Student: An arginine sits on a strand beside a cluster of aromatic and aliphatic side chains. That is the site on our target, an ABM domain-containing protein from Hyphomicrobiales: MRGPKGARQSRGRPAMKRHLIRYKMKPERADENERLIQAVFQELRDKLPDGVRYLTLRAADGTFIHLVETQTDAHSDSITGLATFKAFQSGFGDRCSEPPQRDEMAVIGSYRMLDA

The binder is a nanobody that starts as: QVQLQESGGGLVQPGGSLRLSCAASGFTFSYYAMYWVRQAPEKGLEWVSTISASGNTIYYKDSVKGRFTVSRDNAKNTLYLQMNSLKPEDAAQYYCAKDWFGFPISEGIDLDGLYRGQGTQVTVSS

Folding the sequences together gives this model.
């Protein structure tokens, strides 16, 4: 009976749903958008919520990519419930030059992403 | 092109029931959390309910909990709101809505940033 090893695997790395959101900011609003996002990540670091992983990238052309992993749908509240996230969301559409698109993602490969 | 079309509104007496439907097209419905919002005369928009893309996470405004049930059928691209025990304060134009992020957000979502259909009228009178 393999209780300890099976239990360690189920306790160590719960399965996560992965979502990608991509949009482009008006050039004059991109720095503002970045500052708003940086505040979200500061609040996340202060609260240290479980069940989420979150990465945001900015490209030189004003494209932003959010990669969000959640253990359950409800765990997204740890991000969307933040005061700083609400500040980021406010007026979001007016900052965009291209509206956001959202996809669910499956990992097809990974090598030393950020934790290396 | 995103299209949301609500139906099923009407006139009911207090304590009555209605079921609203929303037909969605122009986007991948199963990727997005969906919302019901409402607007009474001379009032701003009010959030009513949120359902996650999978349908597994649901939030309700406190005043409708236990009376309203949101559901979705991702195979038919349709969102539903079953409204029971209707009260005069529930009378409003009801809108099916989505945001661009797709996460299920409860009370506190920026309602002005949502894409809404044309709505369906619910009237409750004694």
């Amino acid at each position: 009976m393999r209780g300890p090893k099976g239990a360690r695997q189920s306790r160590g790395r719960p399965a996560m749903k992965r979502h990608l959101i991509r949009y482009k900011m008006k050039p004059e609003r991109a720095d503002e958008n970045e500052r708003l996002i940086q505040a979200v990540f500061q609040e996340l670091r202060d609260k240290l919520p479980d069940g989420v992983r979150y990465l945001t990238l900015r490209a030189a052309d004003g494209t932003f990519i959010h990669l969000v992993e959640t253990q359950t749908d409800a765990h997204s509240d740890s991000i969307t419930g933040l005061a700083t996230f609400k500040a980021f969301q406010s007026g979001f559409g007016d900052r965009c030059s291209e509206p956001p698109q959202r996809d669910e993602m499956a990992v097809i490969g990974s090598y030393r992403m950020l934790d290396a | 092109q995103v299209q949301l079309q609500e139906s099923g509104g009407g006139l009911v007496q207090p304590g009555g029931s209605l079921r609203l439907s929303c037909a969605a097209s122009g986007f991948t419905f199963s990727y997005y959390a969906m919302y019901w919002v409402r607007q009474a005369p001379e009032k701003g928009l009010e959030w009513v309910s949120t359902i996650s893309a999978s349908g597994n996470t649901i939030y309700y405004k406190d005043s409708v909990k236990g009376r309203f049930t949101v559901s979705r059928d991702n195979a038919k691209n349709t969102l539903y709101l079953q409204m029971n025990s209707l009260k005069p304060e529930d009378a409003a134009q009801y809108y099916c809505a989505k945001d661009w992020f797709g996460f299920p957000i409860s009370e506190g979502i920026d309602l002005d940033g949502l894409y809404r259909g044309q709505g369906t009228q619910v009237t409750v009178s004694s």

How do they meet?

Tutor: Every structure and binding outcome here is computed, not measured. Numbering runs sequentially along each chain, without an antibody scheme. In the binder's CDR3, Phe101 rests against target Ile21, Phe88 and Phe92, and its backbone hydrogen-bonds to that arginine, Arg102. CDR1 also meets the arginine, while CDR2 reaches target Asp73 and Asp77.

Student: Does Phe103Gln make the binder stick better?

Tutor: No, predicted binding is far worse. Binder Phe103, in CDR3, lies against target His19, Val68 and Arg102; with glutamine, no reliable pose emerges. A polar amide probably cannot replace the ring's broad nonpolar surface.

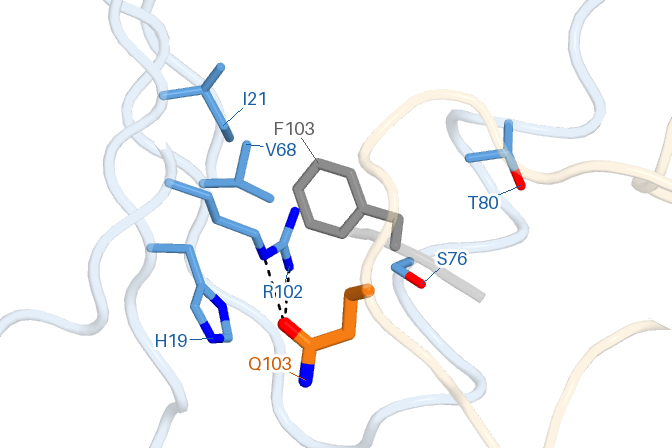
Phe103Gln, with the old side chain gray, the new one orange, and target residues including His19, Val68 and Arg102 blue. The close-ups each come from a single predicted structure, whose polar contacts are dashed; a bond that most other predictions lack is treated as absent in the text.

Student: Can Tyr32Phe + Gly102Glu + Pro104Thr out-bind the parent sequence?

Tutor: No, it is predicted to fall far short. Binder Tyr32 leans on target Arg102, binder Gly102 grazes it, and binder Pro104 skims the target helix around Ser76. The variant has no dependable pose, and no single mutation can be blamed.

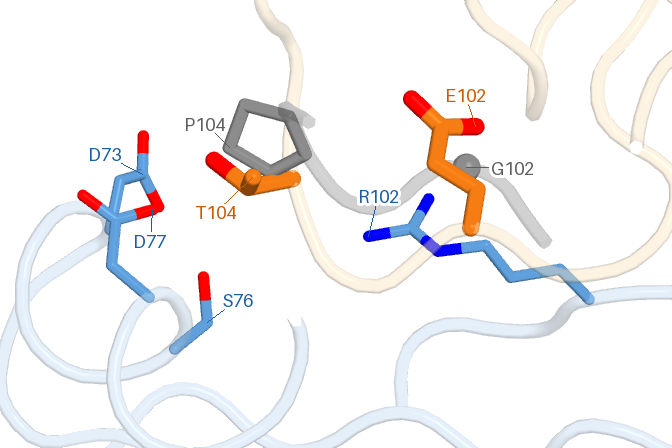
Pro104Thr and Gly102Glu beside target Asp73, Ser76, Asp77 and Arg102.

Student: If the parent sequence acquires Tyr32Leu + Ser54Arg + Phe103Tyr, which way does binding move?

Tutor: Sharply downward, the prediction says. Two binder rings touching target Arg102 change, as does a serine that hydrogen-bonds to target Asp73. Without a trustworthy pose, their new contacts are unknown.

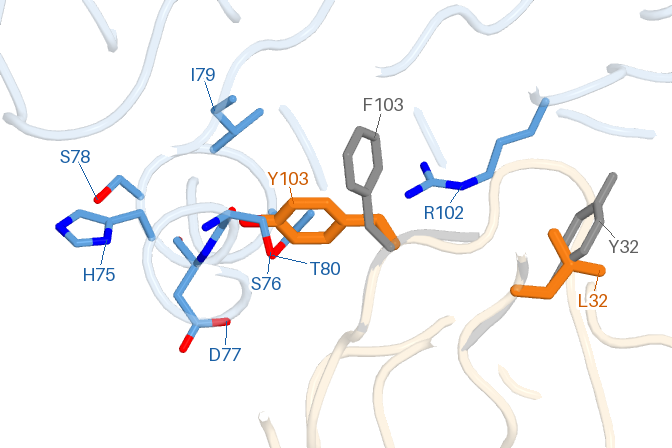
Phe103Tyr and Tyr32Leu laid onto the earlier pose, near target Ile79, Thr80 and Arg102.

Student: Is binding worse or better with Phe101Gly + Gly102Asn?

Tutor: Much worse, as modelled, and the binder cannot be placed with confidence. Glycine removes the ring that meets target Ile21, Phe88 and Phe92, a plausible cause, though the asparagine may contribute.

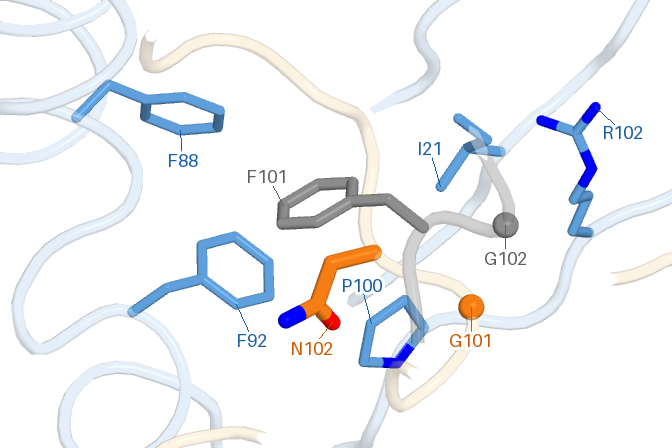
Phe101Gly and Gly102Asn laid onto the earlier pose, near target Ile21, Phe88, Phe92 and Arg102.

Student: Does Thr57Tyr + Pro104Arg improve binding?

Tutor: No, computed binding is far worse, with no convincing pose. Both original residues brush the target helix around Asp73, where much larger side chains may not fit.

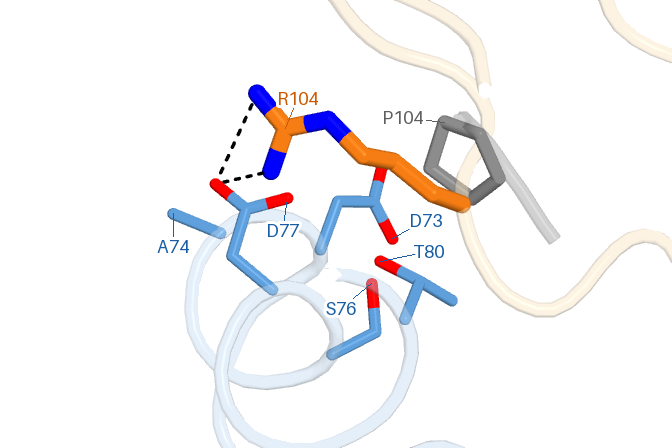
Pro104Arg beside target Asp73, Ser76, Asp77 and Thr80.

Student: Can Tyr31Ala + Ser52Asn + Tyr59His beat the parent sequence?

Tutor: No, its predicted binding falls short. Binder Ala31 keeps the backbone hydrogen bond to target Arg102 but loses contact with target Asp103. In CDR2, positions 52 and 59 lose their hydrogen bonds to target Asp73 and Asp77, respectively, which may explain the decline.

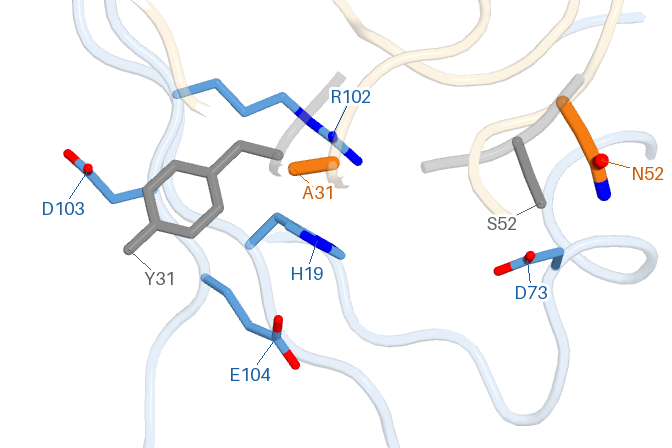
Tyr31Ala and Ser52Asn with target Asp73, Arg102 and Asp103.

Student: Where would Thr57Asn + Trp100Tyr + Gly102Glu take binding?

Tutor: Far downward, by prediction. Binder Trp100 normally lies against target Pro100, while the other two positions make only glancing contact. A smaller ring or a lost flexible glycine might upset CDR3, but there is no reliable pose to check.

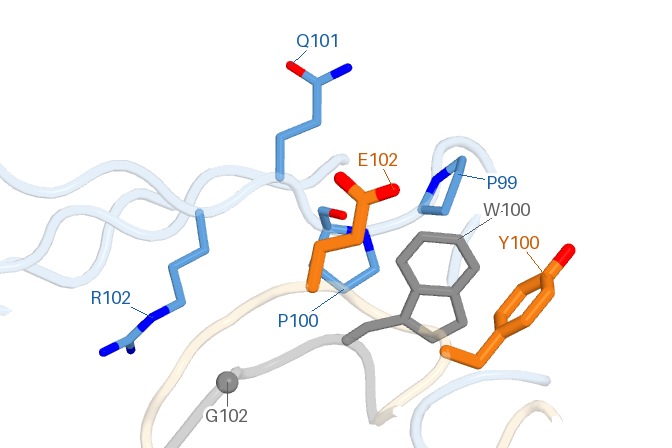
Trp100Tyr and Gly102Glu laid onto the earlier pose, near target Pro100 and Arg102.

Student: Is binding worse or better with Ile58Ala?

Tutor: Better, as computed, so this variant becomes the parent sequence. Neither side chain at this CDR2 position touches the target steadily, so direct contacts don't explain the gain. Elsewhere, binder Tyr59 gains packing against target Asp77, and binder Ile105 against target Gln89.

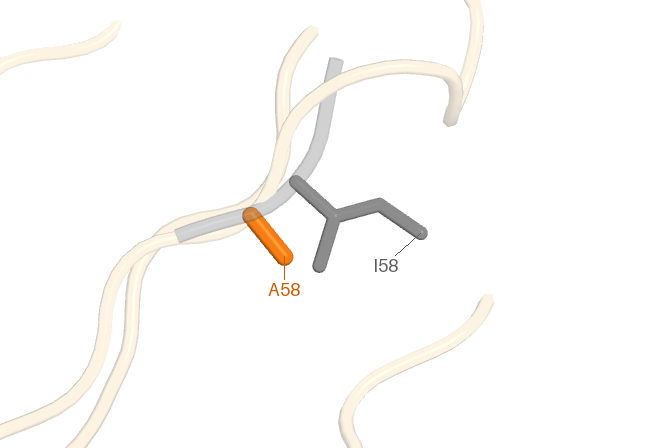
Ile58Ala, with no target residue close enough to draw.

Student: Does Ala58Ile + Ile105Ala + Asp110Asn make it stick better?

Tutor: Yes, predicted binding improves, and all three carry forward, restoring Ile58. In CDR3, Ala105 keeps target Thr80 but gives up Phe85 and Gln89. Binder Asn110 retains a hydrogen bond to target Ser90 and trades those to Gln89 and Gly91 for one to the Lys86 backbone.

Binder Thr57 and Asp99 gain hydrogen bonds to target Asp73 and Gln89, respectively, while binder Ser54 and Tyr59 lose theirs. The benefit cannot be assigned to one mutation.

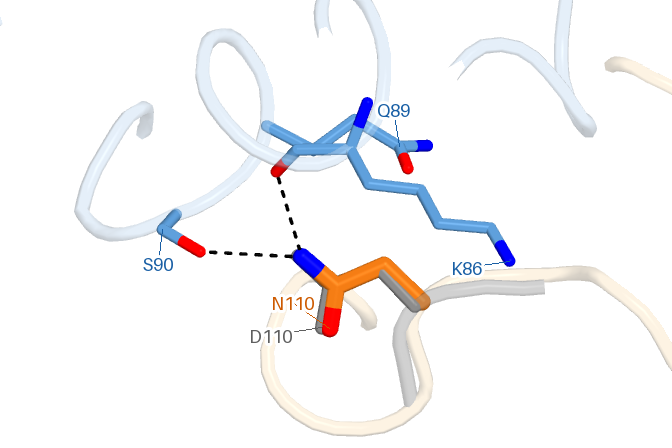
Asp110Asn, with the old binder laid onto the new pose, beside target Lys86, Gln89 and Ser90.

Student: Can Thr57His + Trp100Tyr out-bind this parent sequence?

Tutor: No, it falls far short in the prediction. Binder His57 touches target Ala74 instead of bonding to Asp73. Binder Tyr100 keeps target Phe92 and Pro100 but misses Gly93, which the larger tryptophan reaches. Binder Ser106 also loses its hydrogen bonds to target Asp77.

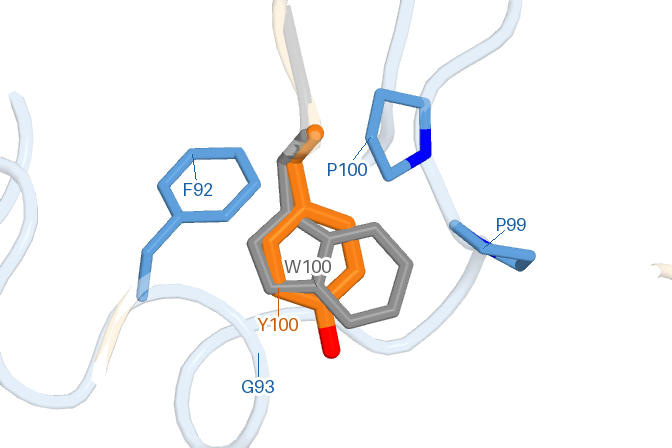
Trp100Tyr beside target Phe92, Gly93 and Pro100.

Student: With Tyr31Asp + Pro104Val, which way would binding move?

Tutor: Upward, as modelled, and both are kept. Binder Asp31 loses the ring's packing but holds the backbone hydrogen bond to target Arg102, whose positive charge may suit it. Binder Val104 touches target Asp73 but no longer Ser76, and binder Ser106 loses a hydrogen bond to target Asp77. These thinner contacts don't explain the gain.

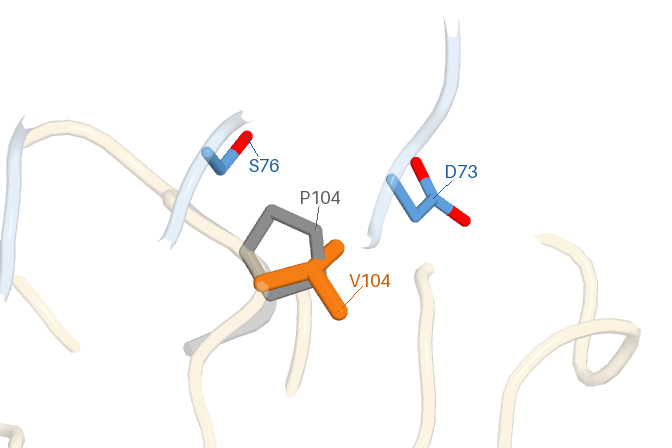
Pro104Val beside target Asp73 and Ser76.

Student: Is binding worse or better with Ser52Asn + Gly108Asn?

Tutor: Better, by prediction, and both join the parent sequence. Binder Asn52 turns a faint contact with target Asp73 into a hydrogen bond; it makes none in the earlier variant, so context seems to matter. Binder Gly108 bonds to target Lys86 through its backbone, whereas Asn108 uses its side chain and bonds its backbone to target Thr80. Binder Ile109 also settles against Thr80, and binder Asn110 adds a backbone bond to target Gln89.

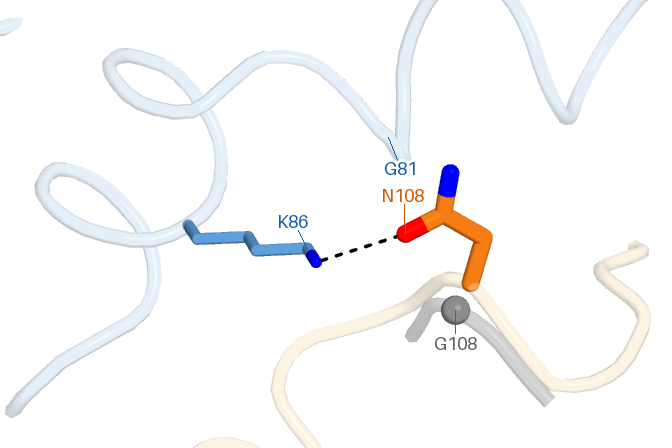
Gly108Asn beside target Gly81 and Lys86.

Student: Does Phe103Ser + Asn110Glu strengthen binding?

Tutor: No, expected binding is far worse, with no credible pose. In this parent sequence, binder Phe103 nestles among target Val68, Ile79, Thr80 and Phe85, a mostly nonpolar patch that serine probably cannot fill. Glutamate also lacks the amide donor that binder Asn110 offers the backbone of target Lys86.

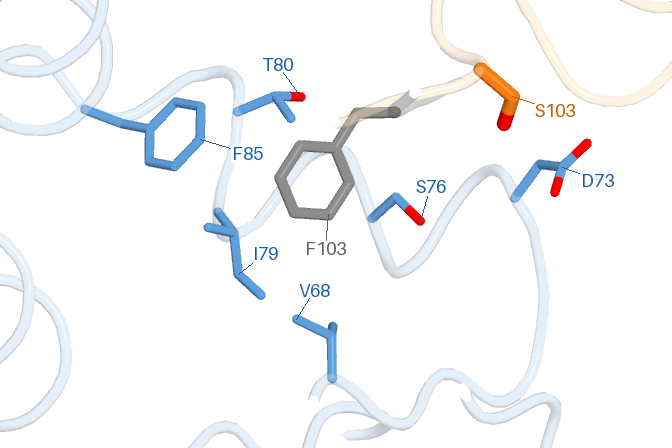
Phe103Ser among target Val68, Ile79, Thr80 and Phe85.

Student: Can Asn108Asp out-bind the parent sequence?

Tutor: No, they are predicted to roughly tie, so Asn108 stays. The backbone bond to target Thr80 persists, and the hydrogen bond to target Lys86 becomes a salt bridge. The cost of stripping water from the charges may offset their attraction.

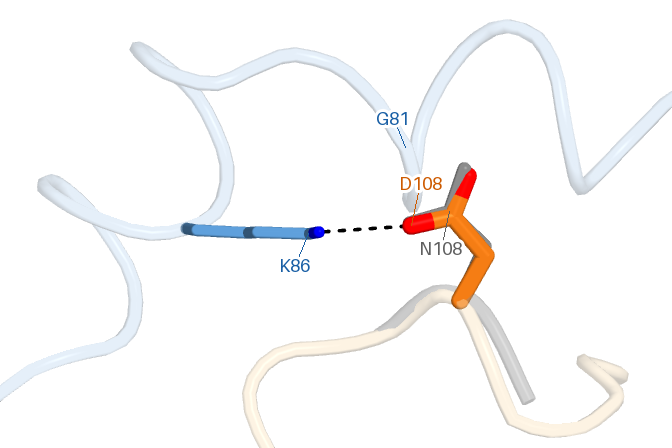
Asn108Asp beside target Gly81 and Lys86.

Student: Suppose it acquires Phe103Tyr + Asn108Gln + Ile109Ser. Where does binding go?

Tutor: Steeply downward, as computed, and the pose shifts. Binder Tyr103 keeps target Thr80 and Phe85 but loses Val68 and Ile79, perhaps because its hydroxyl suits them poorly. Binder Gln108 only grazes Thr80, and binder Ser109 leaves it to hydrogen-bond with target Lys86. Binder Thr57 and Ala105 also lose their holds on the target.

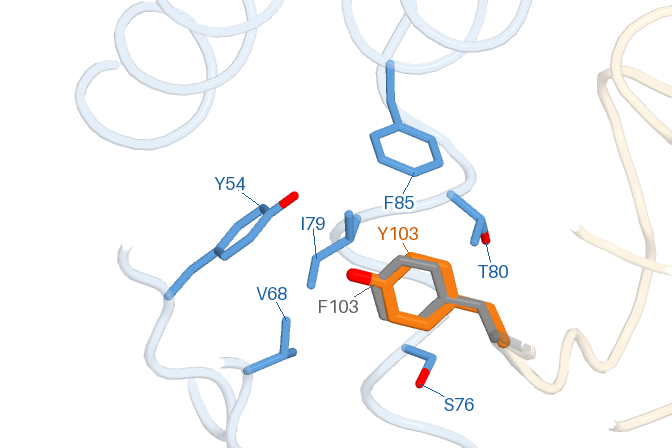
Phe103Tyr with target Val68, Ile79, Thr80 and Phe85.

Student: Is binding worse or better with Phe103Ser + Asn108Thr + Ile109His?

Tutor: Far worse in the prediction, with no dependable pose. The ring disappears, along with the side chains that bond to target Lys86 and rest on target Thr80. Any of these losses could contribute.

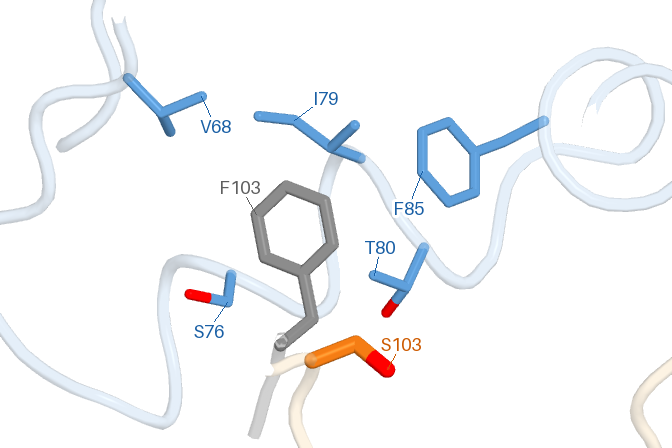
Phe103Ser near target Val68, Ser76, Ile79 and Phe85.

Student: Which design comes out best overall?

Tutor: The one carrying Tyr31Asp + Ser52Asn + Pro104Val + Ile105Ala + Gly108Asn + Asp110Asn. It has a confidently modelled interface and is predicted to bind far better than the start: QVQLQESGGGLVQPGGSLRLSCAASGFTFSDYAMYWVRQAPEKGLEWVSTINASGNTIYYKDSVKGRFTVSRDNAKNTLYLQMNSLKPEDAAQYYCAKDWFGFVASENINLDGLYRGQGTQVTVSS

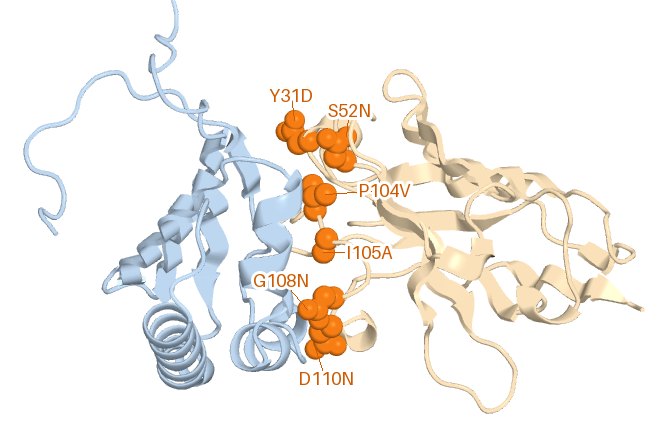
The final complex, with the target pale blue, the binder pale orange and side chains that differ from the start as orange spheres.

Student: What does this target want from a binder?

Tutor: The predictions favor an aromatic CDR3 core: Trp100 over target Phe92, Gly93 and Pro100; Phe101 against target Ile21, Tyr23, His66, Phe88 and Phe92; and Phe103 against target Val68, Ile79, Thr80 and Phe85. Every variant altering one of these rings fares far worse, although only Phe103 is changed alone.

Around that core, they favor compact hydrogen-bonding groups: binder Asn52 and Thr57 for target Asp73, asparagine or aspartate at 108 for target Lys86, and Asn110 for target Lys86, Gln89 and Ser90. Binder positions 31 and 101 hold target Arg102 through their backbones, and small nonpolar residues fit at binder positions 104 and 105.

They argue against shrinking the core rings or making them polar. More tentatively, since these mutations only appear in combination, they disfavor bulky residues at binder position 57 and replacing binder Gly102.